Designing a minibinder for aspartate 1-decarboxylase

The starting design is a 64-residue minibinder with two helices, and the prediction finds no reliable way to seat it on its target, bacterial aspartate 1-decarboxylase.

Target sequence: MFRTMLKSKIHRATVTQADLHYVGSVTVDEDLLDAADLLPGEQVAIVDITNGARLETYVIPGRRGSGVIGINGAAAHLVHPGDLVILISYGQMDDAEARAYRPKVVHVDADNKIVELTADPTTAAPGTAGAPVPNPLAATPA

Starting design: MVSWEDEEAVQRLILAVLREQRRRKAAGELSEEEDAAVYALLRALFRLQREIRAEIFEQARRRQ

The predicted pose of the binder on its target:
């Protein structure tokens, strides 16, 4: 049996640009793609924490070290520069993989620089820059 | 043959690098050049972690 499982998240990143003239996609700093185990063309869900919007698209590489999170295409009507978003990737895993798999949760600061990497999908974004804060509505990580 | 112990060792190293980078940056002890070098190291560690995970799952498939 195959299960669709959380593979990785880029948690509470700041959208840096929105651009209608590119094809529907999300441009992501390659440092973040590496940390989140995301390949160019891989599907992600985007959840906008600022306004509640949710959409699916695919990633394209952005300039390494730039901190870019660029919302391209029609999604730019929903997700705006300055918004906080979560980029979520899923993987299909057989039962054995799914039971052993530990997701990668990438936490970033206001410049979208990596500050922490956890395996607990319930860890909330930092209450201040640089530190993750546990999600009060989820189980406490061990 | 690689295992989850190897993956966990790489994960702990990644976390240690991130913690030290954060400490040095907060203390004003991390130049832009040094920060870029740390990211180059993290990139290599992320690649290694992906390769270890891929091999673990490939070994499991071959045993099926």
């Amino acid at each position: 049996m195959f299960r669709t499982m959380l593979k990785s998240k880029i948690h509470r990143a700041t959208v840096t640009q929105a651009d209608l003239h590119y094809v529907g996609s999300v441009t992501v700093d390659e440092d973040l793609l590496d940390a989140a185990d995301l390949l160019p063309g891989e599907q992600v869900a985007i959840v906008d924490i600022t306004n509640g919007a949710r959409l699916e698209t695919y990633v394209i590489p952005g300039r390494r070290g730039s901190g870019v999170i660029g919302i391209n295409g029609a999604a730019a009507h929903l997700v705006h520069p300055g918004d906080l978003v979560i980029l979520i990737s899923y993987g299909q895993m057989d039962d054995a993989e799914a039971r052993a798999y530990r997701p990668k949760v990438v936490h970033v600061d206001a410049d979208n620089k990596i500050v922490e990497l956890t395996a607990d999908p319930t860890t909330a974004a930092p209450g201040t820059a640089g530190a993750p804060v546990p999600n009060p509505l989820a189980a406490t990580p061990a | 043959m690689v295992s989850w112990e190897d993956e966990e060792a790489v994960q702990r190293l990644i976390l240690a690098v991130l913690r030290e980078q954060r400490r040095r940056k907060a203390a004003g002890e991390l130049s832009e050049e040094e920060d870029a070098a740390v990211y180059a190291l993290l990139r290599a560690l992320f690649r290694l972690q992906r390769e270890i995970r891929a091999e673990i799952f490939e070994q499991a498939r071959r045993r099926q």

All structures and effects here are computed, not measured, with each mutant judged by a score for its modelled interface. Mutations are always in the binder. Each mutant is built on and compared with the reference, the best design so far.

What does Q11N do in the first helix?

Result: The mutant ranks far higher and becomes the reference. The binder now has a defined pose, with N11 against target L117. Asparagine keeps the amide of glutamine but is one carbon shorter, which may fit better beside this leucine.

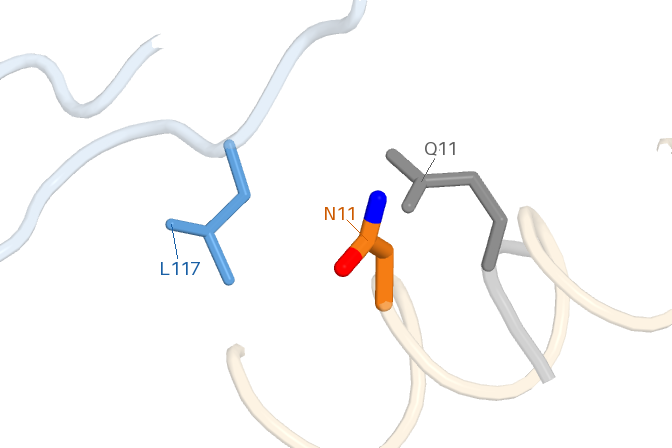
Q11N beside target L117, with the old side chain gray, the new one orange and target residues blue. These views use one predicted model apiece and draw its polar contacts as dashes; the discussion ignores those that don't recur across predictions.

How do Y39F and L42K fare together in the second helix?

Result: Predicted affinity is about the same, and neither is kept. F39 rests on target R64 as the tyrosine did. K42 forms a salt bridge with target D31, where leucine had no lasting contact, but also nears the positive R64. Binder E8 and R53 lose polar links to target R102 and Y101, so gains and losses may cancel.

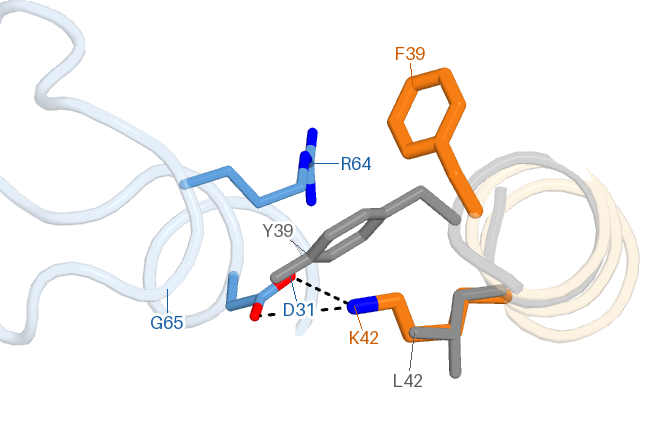
Y39F and L42K with target D31, R64 and G65.

What about K25E with R53H?

Result: This mutant is far inferior by the score, and its pose is uncertain. K25, in the first helix, had no regular target partner. R53, in the second, hydrogen-bonded to target Y101 and the R102 backbone and lay against K104. That makes R53H the likelier cause, though the pair cannot prove it.

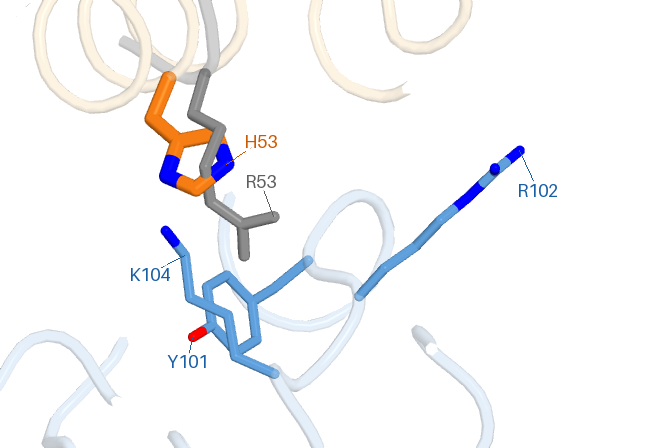
R53H with target Y101, R102 and K104.

And if R53H is paired with Y39F?

Result: It ranks far lower, with no dependable pose. Y39 had touched target R64, but the mutation shared with the previous mutant is R53H, which adds to the suspicion that arginine matters there.

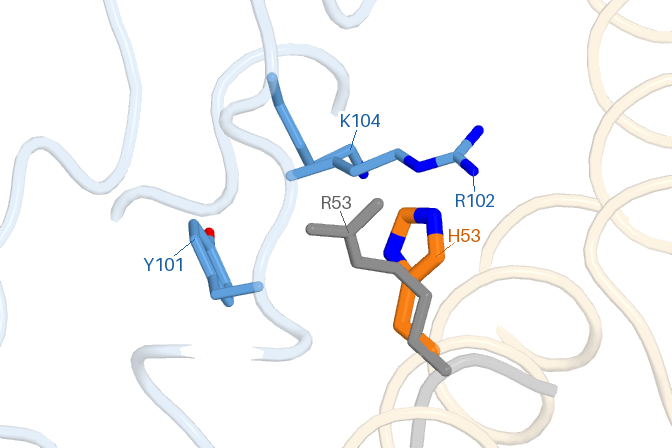
R53H laid onto the reference pose, with target Y101, R102 and K104.

What happens with Q49S and R53H?

Result: Predicted affinity is much lower, although a pose remains. S49, in the second helix, keeps glutamine's hydrogen bond to target K104. H53 retains the R102 backbone bond and K104 contact but loses the bond to Y101. Binder E8 loses its salt bridge to target R102 while E7 gains one to K104, suggesting that the binder shifts.

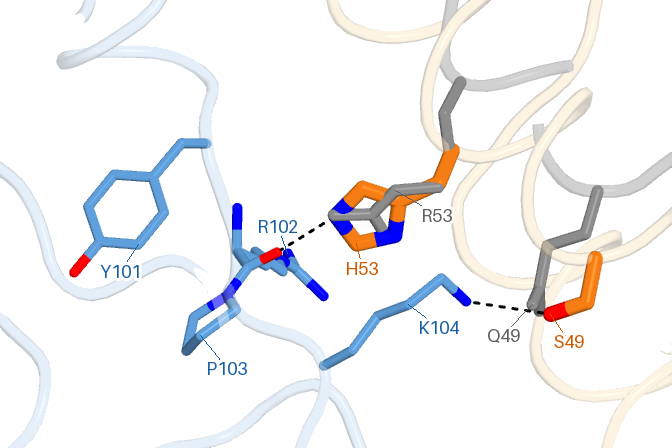
R53H and Q49S with target Y101, R102, P103 and K104.

How does L18Q with L42K compare?

Result: The mutant is expected to be a stronger binder, and both mutations enter the reference. Q18, in the first helix, keeps leucine's packing on target I114 and adds a hydrogen bond to its backbone, suiting a strand with an available polar group. K42 again pairs with target D31. Binder R22 trades its bond to the I114 backbone for a salt bridge with D111, and Y39 gains contacts with target G65 and K113. Neither mutation can be credited alone.

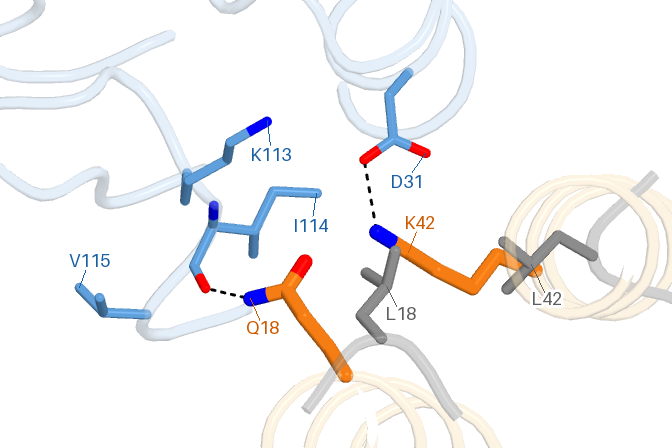
L18Q and L42K with target D31, K113, I114 and V115.

What is the effect of R53F alone?

Result: It ranks far lower and cannot be placed with confidence. Phenylalanine offers bulk, but its side chain cannot make arginine's hydrogen bonds to target Y101 and the R102 backbone, a plausible reason for the drop.

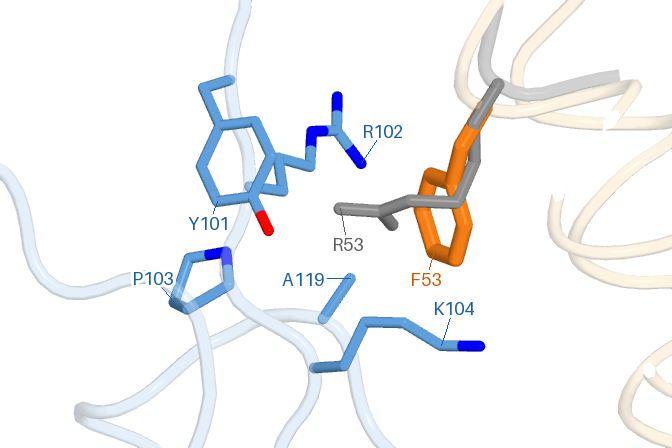
R53F laid onto the reference pose, with target Y101, R102, P103, K104 and A119.

What follows from R43K and R61I, both in the second helix?

Result: The pair is far inferior by the score, with no settled pose. R43 lay against target R64, and R61 formed salt bridges with target D94 and E97. Lysine preserves the charge at 43, whereas isoleucine cannot pair with acids. Either mutation could contribute.

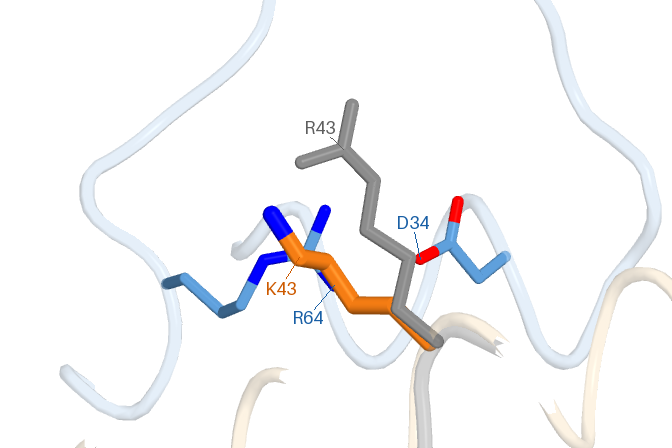
R43K laid onto the reference pose, with target D34 and R64.

How does the charge reversal R43E turn out?

Result: Predicted affinity falls steeply and the pose becomes unreliable. R43 sits close to the like-charged target R64, so glutamate might seem a natural fit, and the contacts do not explain the result. Target D31 and D34 are nearby and may repel another acid.

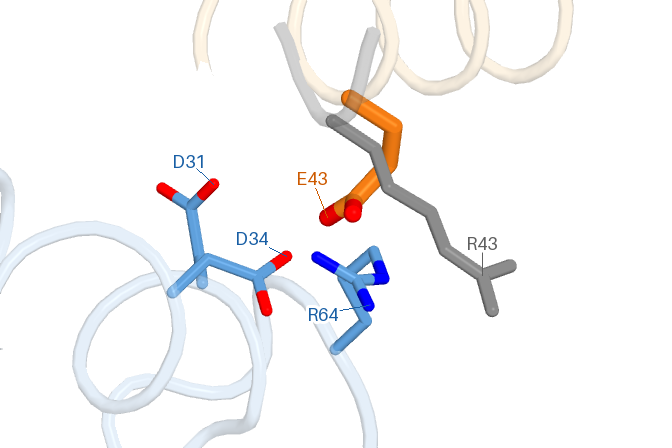
R43E laid onto the reference pose, with target D31, D34 and R64.

What do R50K and R53V do together?

Result: The mutant ranks far lower and has no convincing placement. R50, in the second helix, only grazed target D37. Valine at 53 is short and nonpolar, so the loss of arginine's hydrogen bonds is the more likely explanation.

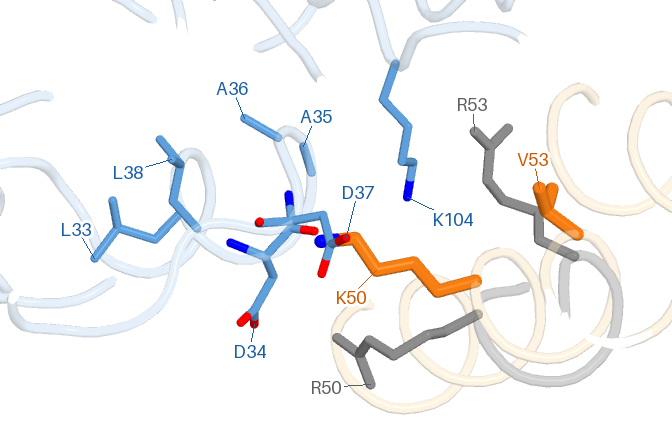
R53V and R50K laid onto the reference pose, with target residues including D34, D37 and K104.

What does F57I do, late in the second helix?

Result: It is superior by the score and is carried into the reference. Isoleucine packs against target E97, A100 and Y101, just as phenylalanine did, while binder Y39 loses its hydrogen bond to K113. The contacts show no clear cause, but a smaller, branched side chain may fit this patch more comfortably.

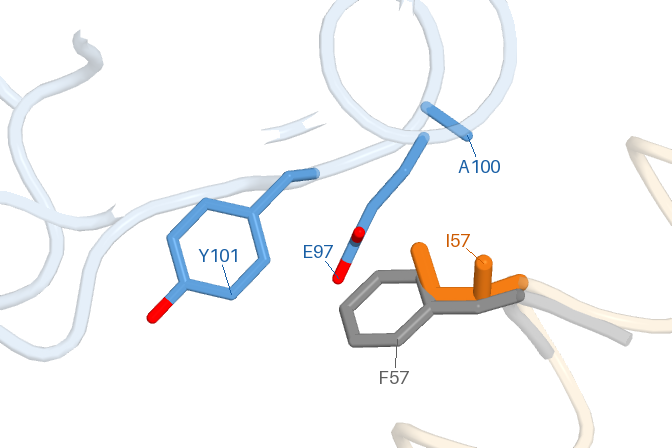
F57I with target E97, A100 and Y101.

How about Q49S with I57G?

Result: This is expected to be a weaker binder. S49 still bonds to target K104, but G57 only brushes E97 and leaves A100 and Y101. Binder F46 also loses target L117. Glycine removes packing and tends to loosen helices, making it the likelier cause, though it is not tested alone.

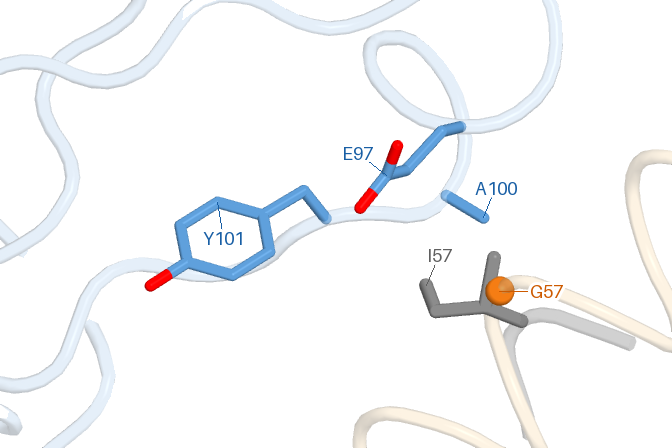
I57G with target E97, A100 and Y101.

What does R53H do by itself?

Result: Predicted affinity is lower. H53 keeps the bond to the target R102 backbone, bonds to K104 and packs on Y101 and R102. Despite some new contacts elsewhere, binder L15 loses target E116 and F46 loses L117. The shorter histidine may meet its partners only by drawing the binder away from that strand.

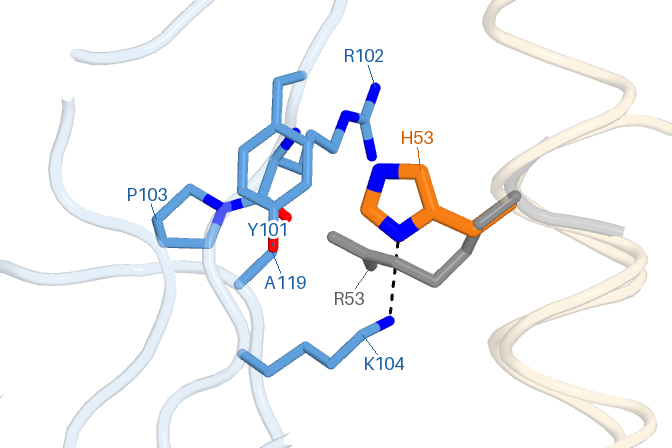
R53H with target Y101, R102, P103, K104 and A119.

And R50K by itself?

Result: The ranking is essentially unchanged, so R50 stays. Lysine makes a salt bridge with target D37, where arginine only skimmed D34 and D37. A salt bridge at the rim may be worth little, since water competes for both charges.

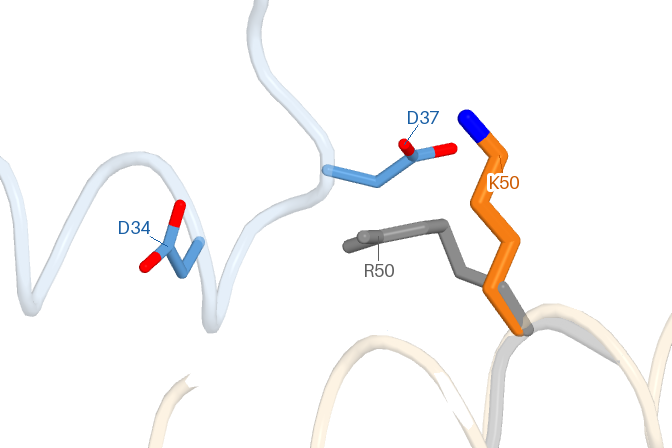
R50K with target D34 and D37.

What about Y39F without another mutation?

Result: The mutant is level with the reference by the score and is not adopted. Both rings lie against target D31, R64 and G65, so the tyrosine hydroxyl appears dispensable.

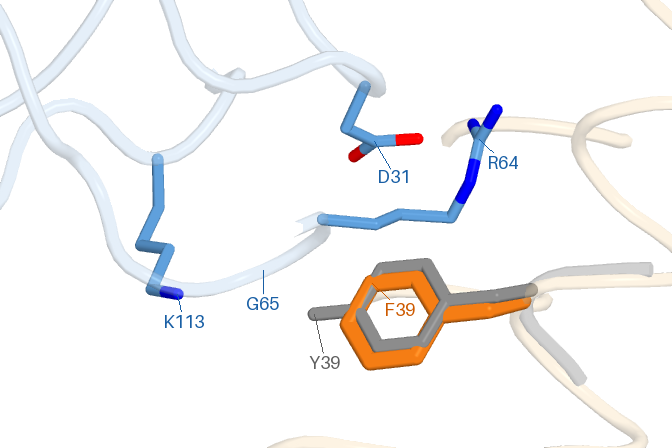
Y39F with target D31, R64, G65 and K113.

What happens with R61A?

Result: It ranks lower. Alanine gives up the salt bridges to target D94 and E97 and the packing on A96, and binder I57 loses target A100. The long, positive arginine seems to hold this end of the helix against the acidic patch.

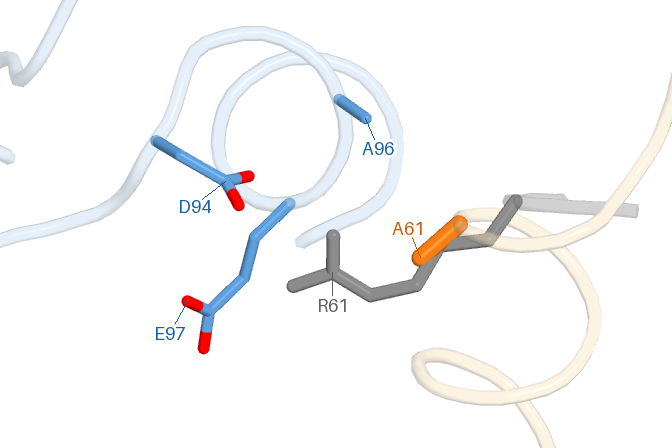
R61A with target D94, A96 and E97.

How does L15M fare in the first helix?

Result: Predicted affinity hardly moves, and L15 is retained. Methionine keeps target L117 and exchanges E116 for I114 and V115, while binder R22 loses its salt bridge to D111. The strand appears to accept either hydrophobic side chain.

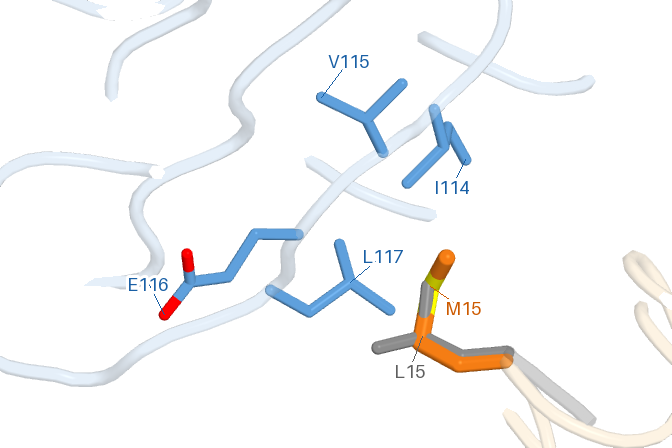
L15M with target I114, V115, E116 and L117.

What does F46R do in the middle of the second helix?

Result: The mutant is expected to be a much weaker binder. Arginine still touches target D34 and A35, but it loses L117 and forms no salt bridge with D34. Binder Q18, R22 and Y39 also lose contacts with target I114, D111 and D31. The phenyl ring probably supplies a hydrophobic bridge between the target's helix and strand that a charged side chain cannot.

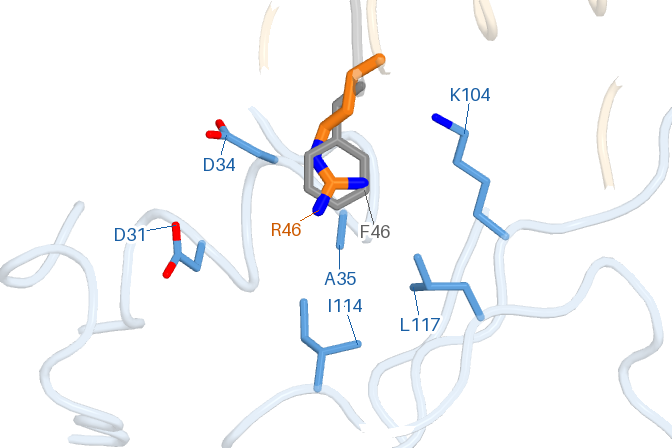
F46R with target D31, D34, A35, K104, I114 and L117.

The best design overall carries Q11N, L18Q, L42K and F57I. It ranks far higher than the start, and its interface is predicted with confidence.

Final design: MVSWEDEEAVNRLILAVQREQRRRKAAGELSEEEDAAVYALKRALFRLQREIRAEIIEQARRRQ

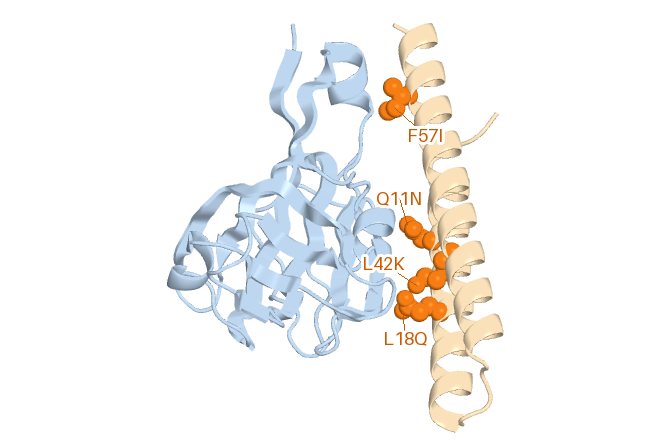
The final complex, with the target pale blue, the binder pale orange and side chains that differ from the start as orange spheres.

The predictions favor a binder that packs around target L117, using N11, I14, L15 and F46. Asparagine is strongly preferred to glutamine at 11, position 46 suits a hydrophobic ring, and 15 accepts leucine or methionine. At 57, isoleucine is favored over phenylalanine against target E97, A100 and Y101.

Around this packing, the modelled interface favors R53 at the target R102 backbone and R61 at target D94 and E97. Binder Q18 at the I114 backbone and K42 at D31 are supported as a pair, while R22 meets target D109 and D111 in the final model. Position 39 takes tyrosine or phenylalanine, and 50 takes arginine or lysine. The predictions argue against replacing R53, removing the long positive side chain at 61, or putting glutamate at 43, arginine at 46 or, less certainly, glycine at 57.